An arginine on a β-strand of single-stranded DNA-binding protein, the target here, meets loops from both chains of the antibody Fv that serves as the binder. The site around it is built mostly of strands, with charged, polar and aromatic side chains.

Target sequence: MNLNKAILVGRLTQDPQSRSLPSGQSVVSFGLATGRFYTDKNGEKKQQTEFHNIVMFGKLAEIASQYLTKGSLALIEGRLQTRSWQDSSGNQRWRTEIIAERLQLGPKSAGKVTPATASEQKSPKEEIPIIEEKEIDVKDIPF

Starting binder: VH: QVQLVQSGAEVKKPGSSVKVSCKASGGTFTSYTDHWVRQAPGQGLEWIGRIAPSTGTTNYNQKFKGRATITADKSTSTAYMELSSLRSEDTAVYYCARDDEILPGSLPYWGQGTLVTVSS VL: QIQLTQSPSSLSASVGDRVTITCSASSSIEVIYWYQQKPGKAPKAWIYYNDTPDSGVPSRFSGSGSGTDYTLTISSLQPEDFATYYCQQDYGGLSTFGGGTKVEIK

Structure prediction before any mutation:
């Protein structure tokens, strides 16, 4: 019995960095910030932020590149993969990444300055980001 | 789309040297590494070495240390591999390949190959 | 320098057979990549990150493994799968390839 699964809801720390490989494969990477809020023993409100490295291939990468920007809210499901490489300065690097298997788009950042239309404030704004109830998962997409 | 275009085929005598070039066009890589890989007729892929053009950092397969020299000209996006003291066993197709910072360590980009024939 | 040992070096199989190619590393690594090469052509990236097929790779190809032991599996061999397959790793800036596995269709 084994399981390798990460499920995260957070905000992008940067715009997706994307590439189109010679095969036509899309790949993107970006950071995802998740927050934890708590009150310490002195009654003070504290925040702890964890940063995650996300890699997406194929259809998920195309959707992420098209719809996500820095600050976007997203739900990511995937598997953990640690990899190593030598950077351009000759230093050995290790990074644990989440290879995405499923993506759900959140609403656009709250507080974006388009208050001119009440309908955008009530409902069209959430519908416009296209909340993916279908949860686009490359494994579940018929080919 | 990045394209890697290599210099043309060469015929060399034993004991001489060859210098193969690999020019990249397209792409907006900020960090990358150029690799050299050869393949003798009917044989497998053999990694020769790599260079990171931004820093000049090189690494070589120990088999080729002392004979292979990999250089790069970042201003022209061209990498070079020079192999000295050639022998008939060095007859092979020489490929350049490039990684990318999104997929470091993998080699998604390959040149067309350069046939180097060493014959007496 | 990490050595990759591929097995078998060659094989012949019938259309529809399940084919398994192994790649063993001399010490533990995190990630390997697979390449397909057809005669007279440059290698093509085939599987990234142990198990992620590149675009256009048929679903019958799968990669798996961890540590020192990695596999490429073709679940139902097809005539177009005639090629040589290589594993590759890049730990410490010293890339190595396995010796290759030539797959021939009977």
């Amino acid at each position: 019995m084994n399981l390798n699964k990460a499920i995260l809801v957070g905000r992008l720390t940067q715009d997706p960095q994307s590439r189109s490989l010679p095969s036509g494969q899309s790949v993107v990477s970006f950071g995802l910030a998740t927050g934890r809020f708590y009150t310490d023993k002195n009654g003070e409100k504290k925040q702890q932020t964890e940063f995650h490295n996300i890699v997406m291939f194929g259809k998920l990468a195309e959707i992420a590149s098209q719809y996500l920007t820095k600050g976007s809210l997203a739900l990511i499901e995937g598997r953990l993969q640690t990899r190593s490489w030598q950077d351009s300065s000759g230093n050995q690097r290790w990074r644990t990444e989440i290879i995405a298997e499923r993506l759900q788009l959140g609403p656009k950042s709250a507080g974006k300055v388009t208050p001119a239309t009440a309908s955008e404030q009530k409902s069209p704004k959430e519908e416009i980001p296209i909340i993916e109830e279908k949860e686009i998962d490359v494994k579940d997409i018929p080919f | 789309q990045v394209q890697l275009v290599q210099s043309g085929a060469e015929v060399k005598k034993p004991g001489s040297s060859v210098k193969v070039s690999c020019k990249a066009s397209g792409g907006t890589f900020t960090s990358y590494t150029d690799h050299w890989v050869r393949q003798a007729p009917g044989q497998g892929l053999e990694w020769i070495g790599r260079i990171a053009p931004s820093t000049g950092t090189t690494n070589y397969n120990q088999k080729f240390k002392g004979r292979a020299t990999i250089t790069a000209d970042k201003s022209t996006s061209t990498a070079y591999m020079e192999l000295s003291s050639l022998r008939s066993e060095d007859t092979a197709v020489y490929y350049c390949a490039r990684d990318d910072e999104i997929l470091p360590g993998s080699l998604p980009y390959w040149g067309q190959g350069t046939l180097v024939t060493v014959s007496s | 320098q990490i050595q990759l040992t591929q097995s078998p070096s060659s094989l012949s199989a019938s259309v529809g057979d399940r084919v398994t190619i192994t790649c063993s590393a001399s010490s533990s690594i995190e990630v390997i990549y697979w390449y397909q090469q057809k005669p007279g052509k440059a290698p093509k990236a085939w599987i990234y990150y142990n198990d992620t097929p590149d675009s256009g790779v048929p679903s019958r190809f799968s990669g798996s493994g961890s540590g020192t032991d990695y596999t490429l599996t073709i679940s139902s061999l097809q005539p177009e799968d005639f090629a040589t397959y290589y594993c590759q790793q890049d730990y410490g800036g010293l890339s190595t390839f396995g010796g290759g596995t030539k797959v021939e269709i009977k």

All structures and mutation effects here are inferred by computation, not measured. Binder residues carry H: for the heavy chain or L: for the light chain, target residues have no prefix, and numbering is sequential along each chain. Each round mutates the template, the best design so far.

## Round 1: L:V31T

L:Val31, in CDR-L1, rests against Gln81 and Arg83. The sequence containing L:V31T is predicted to bind more loosely and is set aside. No reliable pose emerges, but threonine nearly matches valine in shape, so its hydroxyl may be unwelcome against the hydrocarbon stems of these target residues.

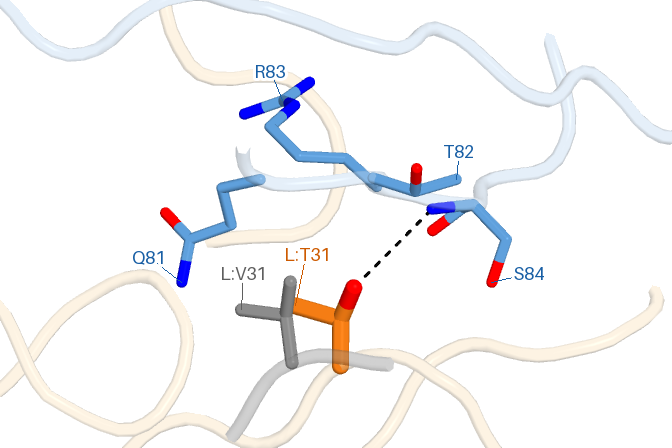
L:V31T, with the old side chain gray, the new one orange and target residues Gln81 to Ser84 blue. Throughout, dashed lines are the polar contacts of just the one model drawn; some don't hold up in repeat predictions, and the text doesn't count them.

## Round 2: L:V31D + L:P53L

The same valine becomes aspartate, while L:Pro53, which grazes Gln25, becomes leucine. Predicted binding is severely impaired, and the template stands. The variant cannot be placed with confidence. A charge in a nonpolar contact is a plausible cause, although this round cannot separate the mutations.

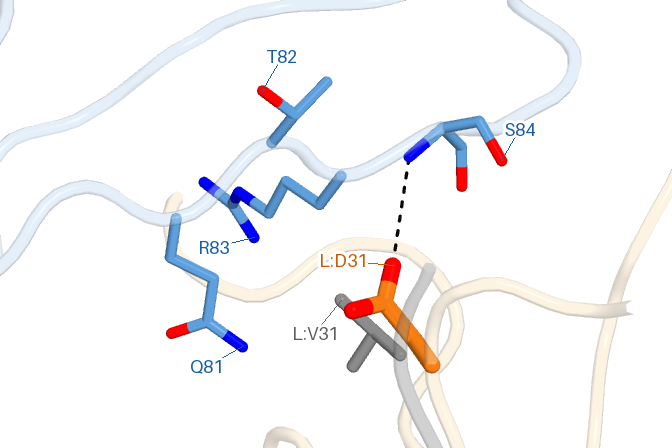
L:V31D beside Gln81, Thr82, Arg83 and Ser84.

## Round 3: L:G93Q

L:Gly93, in CDR-L3, only brushes Gln86 and Gln92. The prediction is that L:G93Q reduces binding, so glycine stays. There is no dependable pose to explain this; the loop may need glycine's flexibility or small size.

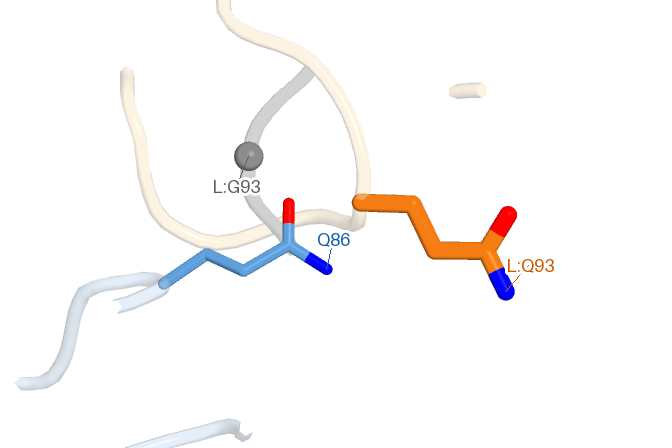
L:G93Q near Gln86.

## Round 4: L:E30S

L:Glu30 touches Thr82 and hydrogen-bonds to Ser84, Trp94 and, through its backbone, Gln81. The L:E30S variant is predicted to perform on par with the template and is not adopted. Serine bonds to the Thr82 backbone, and L:Tyr48 gains contact with Phe57, perhaps offsetting the lost bonds.

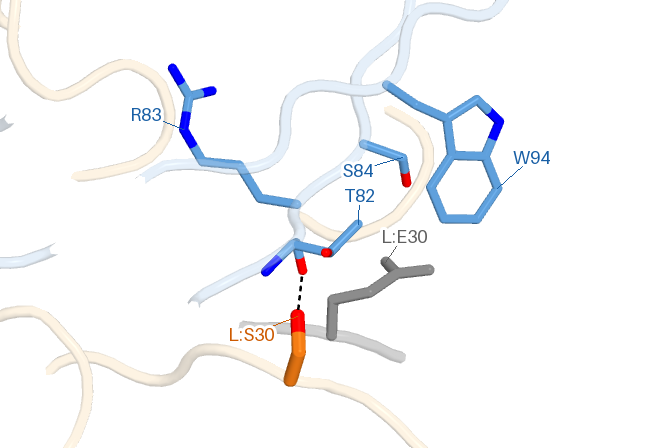
L:E30S with Thr82, Arg83, Ser84 and Trp94.

## Round 5: L:D54Q

L:Asp54, in CDR-L2, hydrogen-bonds to Ser23 in a target loop. The computed verdict on L:D54Q is strongly detrimental, and aspartate stays. No trustworthy pose results. Glutamine can also form hydrogen bonds, so aspartate's shorter reach or its charge probably matters.

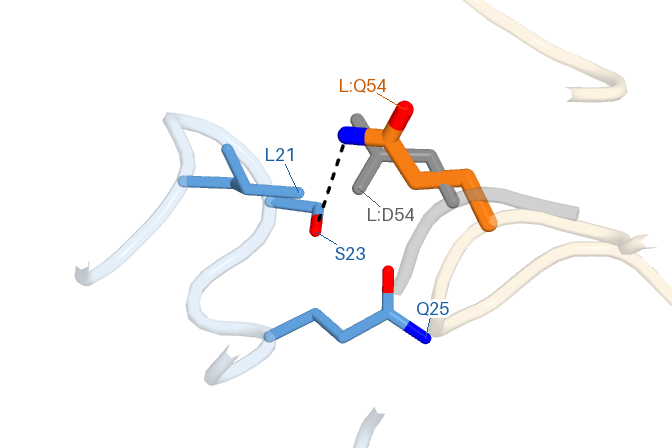
L:D54Q with Leu21, Ser23 and Gln25.

## Round 6: L:D54F

Phenylalanine now replaces the same partner of Ser23. According to the prediction, L:D54F makes the binder far worse at holding the target, and it is dropped. The pose is again uncertain. Both replacements are larger and neutral, consistent with a need for a compact, charged hydrogen-bond acceptor.

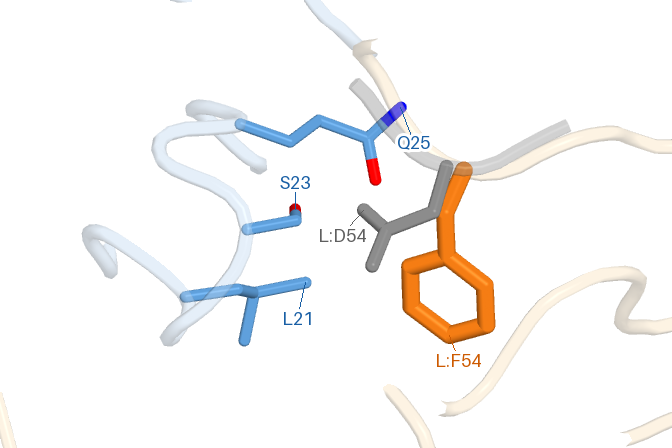
L:D54F with Leu21, Ser23 and Gln25.

## Round 7: L:G92F

L:Gly92 makes backbone hydrogen bonds to the target's Gln86 and Gln92. The sequence containing L:G92F is predicted to bind more tightly and becomes the template. The ring lies against Ser84, Trp85 and Gln92. The surface it covers apparently outweighs the loss of those bonds and of L:Tyr91's contacts with Ser84 and Trp94.

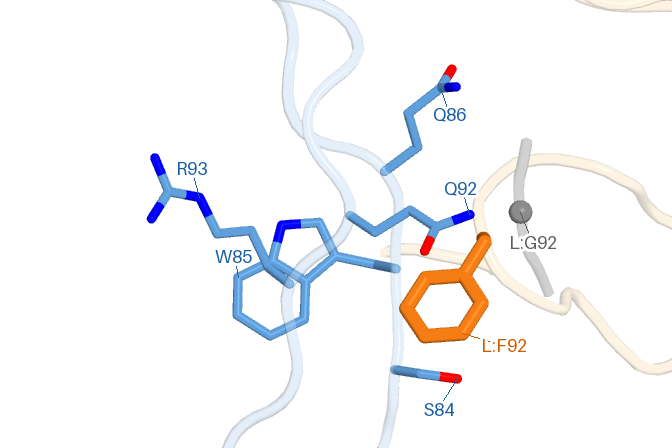
L:G92F among Ser84, Trp85, Gln86, Gln92 and Arg93.

## Round 8: H:A52H

H:Ala52, in CDR-H2, touches the loop residue Ser88. Predicted binding under H:A52H is improved, and the mutation is carried forward. Histidine keeps the same partner, while H:Ile102 shifts from Gln17 and Ser18 to Val28 and Ser29. The larger side chain may fill the space better, but the contacts do not settle the cause.

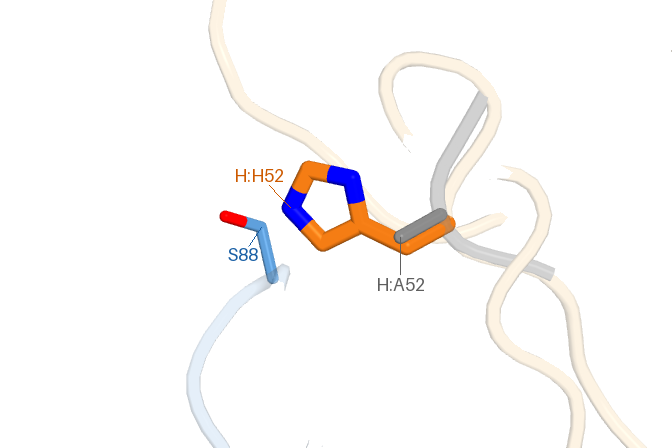
H:A52H beside Ser88.

## Round 9: L:F92Q

In this template L:Phe92 contacts Ser84, Trp85, Gln92 and also Trp94. The prediction for L:F92Q is reduced binding, so phenylalanine remains. Glutamine touches Gln92 and restores the backbone bonds that glycine made, with some contacts shifting elsewhere. Since both residues trail phenylalanine, ring packing seems worth more here than those bonds.

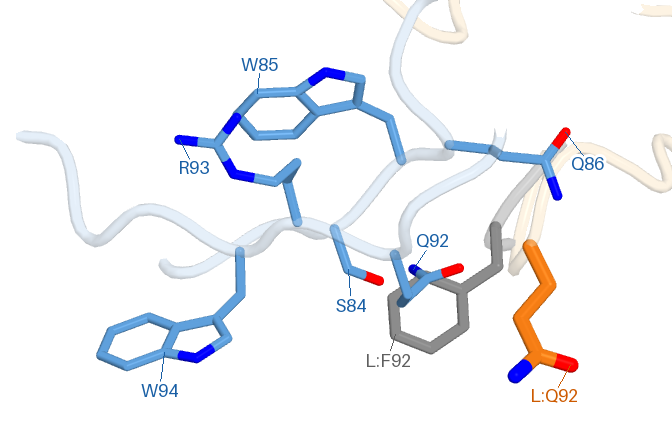
L:F92Q with Ser84 to Gln86 and Gln92 to Trp94.

## Round 10: L:T52I + L:P53L

L:Thr52 touches Phe57 and hydrogen-bonds to Arg79, while the L:Pro53 backbone now bonds to Gln25. The double variant is predicted to outperform the template and replaces it.

Isoleucine keeps the Phe57 contact but gives up Arg79, which gains a bond to the L:Tyr49 backbone. Leucine preserves the Gln25 bond. A more hydrophobic neighbor for Phe57 or a less constrained loop could help, but neither mutation can be credited alone. The presence of L:P53L here does suggest that L:V31D drove the loss in round 2.

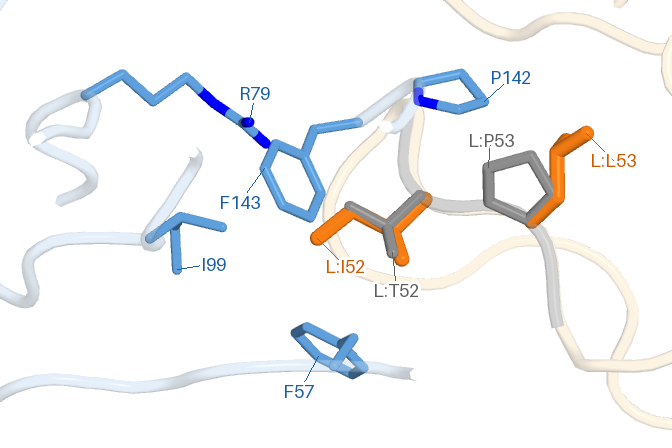
L:T52I + L:P53L with nearby target residues, including Phe57, Arg79 and Ile99.

## Round 11: H:P104A

H:Pro104, in CDR-H3, leans on Arg83. H:P104A is computed to be essentially inconsequential, and proline stays. Alanine's backbone bonds to Arg83, and CDR-L3 gains contacts with Ser84 while L:Phe92 loses Trp85. These exchanges appear to cancel.

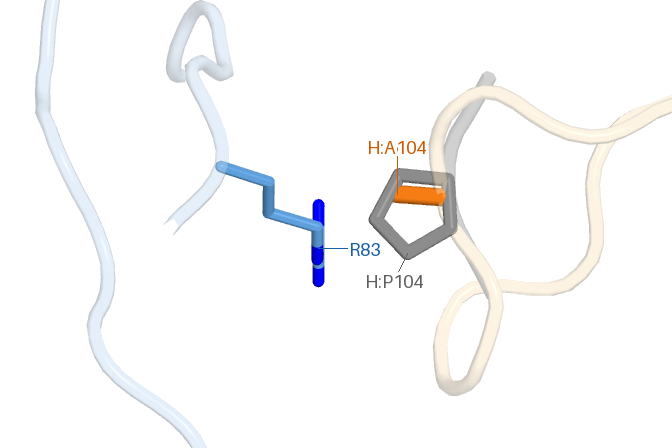
H:P104A beside Arg83.

## Round 12: L:Y49E

L:Tyr49 fits against Gln81, Arg83, Glu97 and Ile99, hydrogen-bonding to Arg83, Glu97 and, by its backbone, Arg79. In the prediction, L:Y49E makes the binder worse at holding the target, so tyrosine is kept. Glutamate retains the backbone bond, touches Phe57 and forms a salt bridge with Arg83, but lies close to Glu97. Repulsion and lost ring packing probably cost more than the bridge returns.

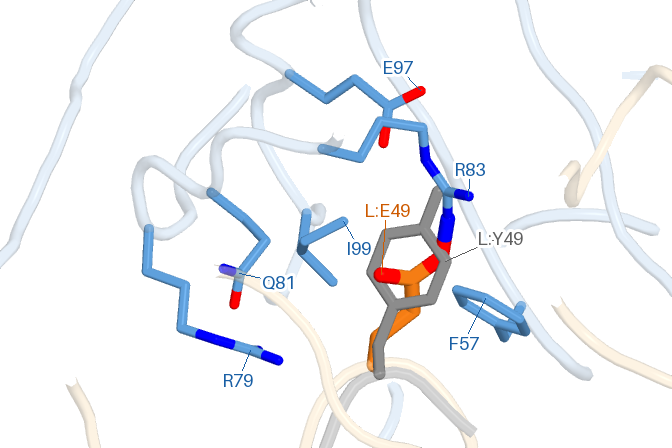
L:Y49E among Phe57, Arg79, Gln81, Arg83, Glu97 and Ile99.

## Round 13: H:D100K + L:E30Y

H:Asp100 forms a salt bridge with Arg19. L:Glu30 now touches Thr82 and Trp94, with its backbone bonded to Gln81. The sequence containing both mutations is predicted to bind far more loosely and is discarded. It has no reliable pose. Lysine facing Arg19 would be repulsive, though the bulky tyrosine may also contribute.

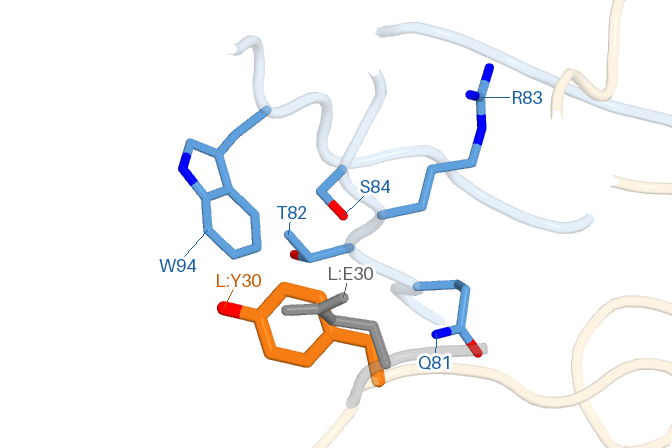
L:E30Y laid onto the template's pose, with Gln81 to Ser84 and Trp94.

## Round 14: L:N50M

L:Asn50 by now scarcely reaches Gln81. Predicted binding under L:N50M is about preserved, and the template is unchanged. Methionine finds no lasting partner, while L:Tyr48 picks up Phe57. The position seems to contribute little in this template.

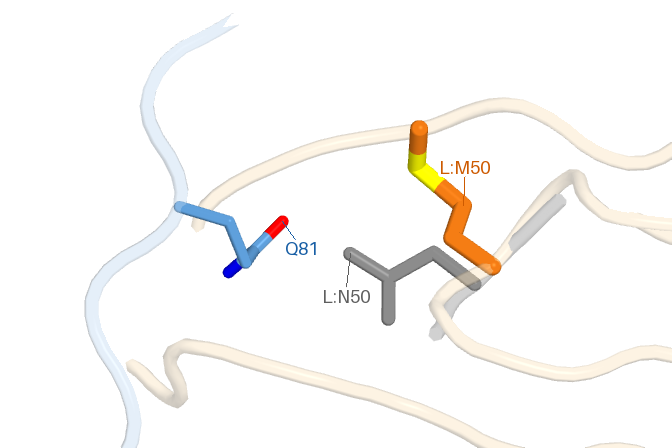
L:N50M near Gln81.

## Round 15: H:D100Y

H:Asp100, the salt-bridge partner of Arg19, is now mutated alone. H:D100Y is predicted to reduce binding and is not retained. Tyrosine lies against Arg19 and Leu21, and H:Tyr109 gains a bond to the Ser20 backbone. These contacts apparently cannot replace the charge pair, in keeping with round 13.

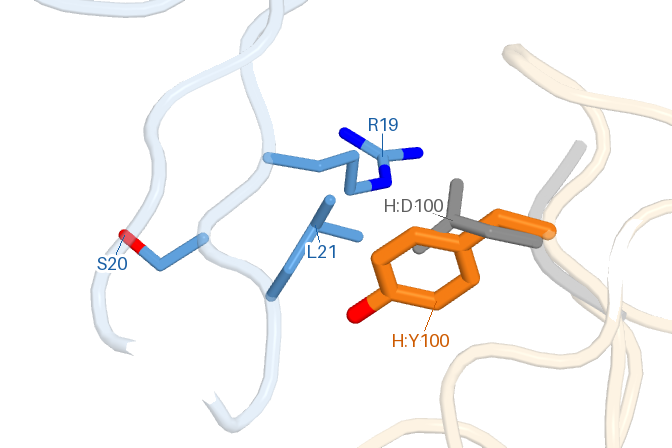
H:D100Y with Arg19, Ser20 and Leu21.

## Round 16: H:P108I

H:Pro108 sits against Leu21. The H:P108I variant is predicted to perform worse than the template, so proline stays. Isoleucine still touches Leu21, while L:Tyr49 loses Gln81 and L:Tyr91 gains Ser84. The local contact does not explain the decline; proline may help hold CDR-H3 in shape.

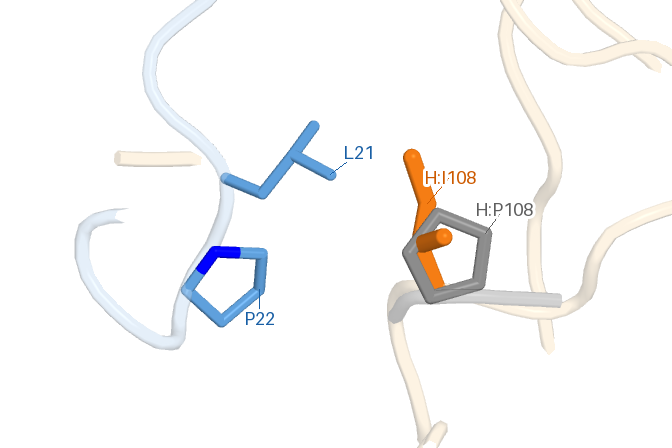
H:P108I with Leu21 and Pro22.

## What the target favors

The best design is the template from round 10, carrying H:A52H + L:T52I + L:P53L + L:G92F. It is predicted to bind far better than the start, with a confidently modelled interface.

Final binder: VH: QVQLVQSGAEVKKPGSSVKVSCKASGGTFTSYTDHWVRQAPGQGLEWIGRIHPSTGTTNYNQKFKGRATITADKSTSTAYMELSSLRSEDTAVYYCARDDEILPGSLPYWGQGTLVTVSS VL: QIQLTQSPSSLSASVGDRVTITCSASSSIEVIYWYQQKPGKAPKAWIYYNDILDSGVPSRFSGSGSGTDYTLTISSLQPEDFATYYCQQDYFGLSTFGGGTKVEIK

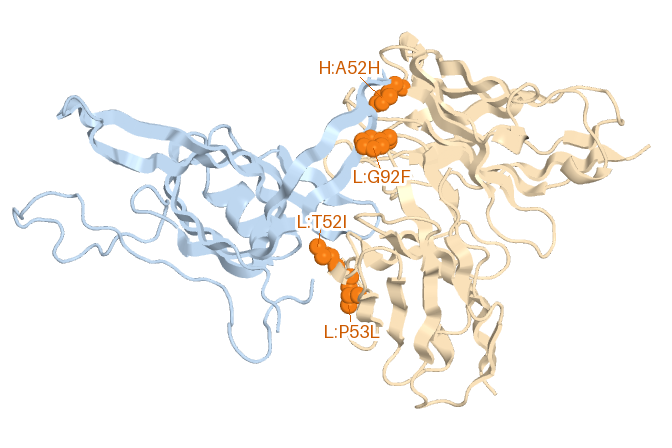
The final complex, with the target pale blue, the binder pale orange and the side chains that differ from the start as orange spheres.

The predictions favor aromatic side chains at two places: phenylalanine at L:92, against Trp85 and Trp94, and tyrosine at L:49, where it bonds to both Arg83 and Glu97. They favor short acidic side chains at H:100, facing Arg19, and at L:54, facing Ser23. Nonpolar residues suit L:31, beside Gln81 and Arg83, and the pair L:52 and L:53, near Phe57 and Gln25. Histidine is preferred to alanine at H:52, beside Ser88.

The single mutations tried at L:30, L:50 and H:104 make little predicted difference. The predictions argue against adding polarity at L:31, placing an acid near Glu97, exchanging H:Asp100 or L:Asp54 for a larger neutral residue, and adding bulk at L:Gly93 or H:Pro108.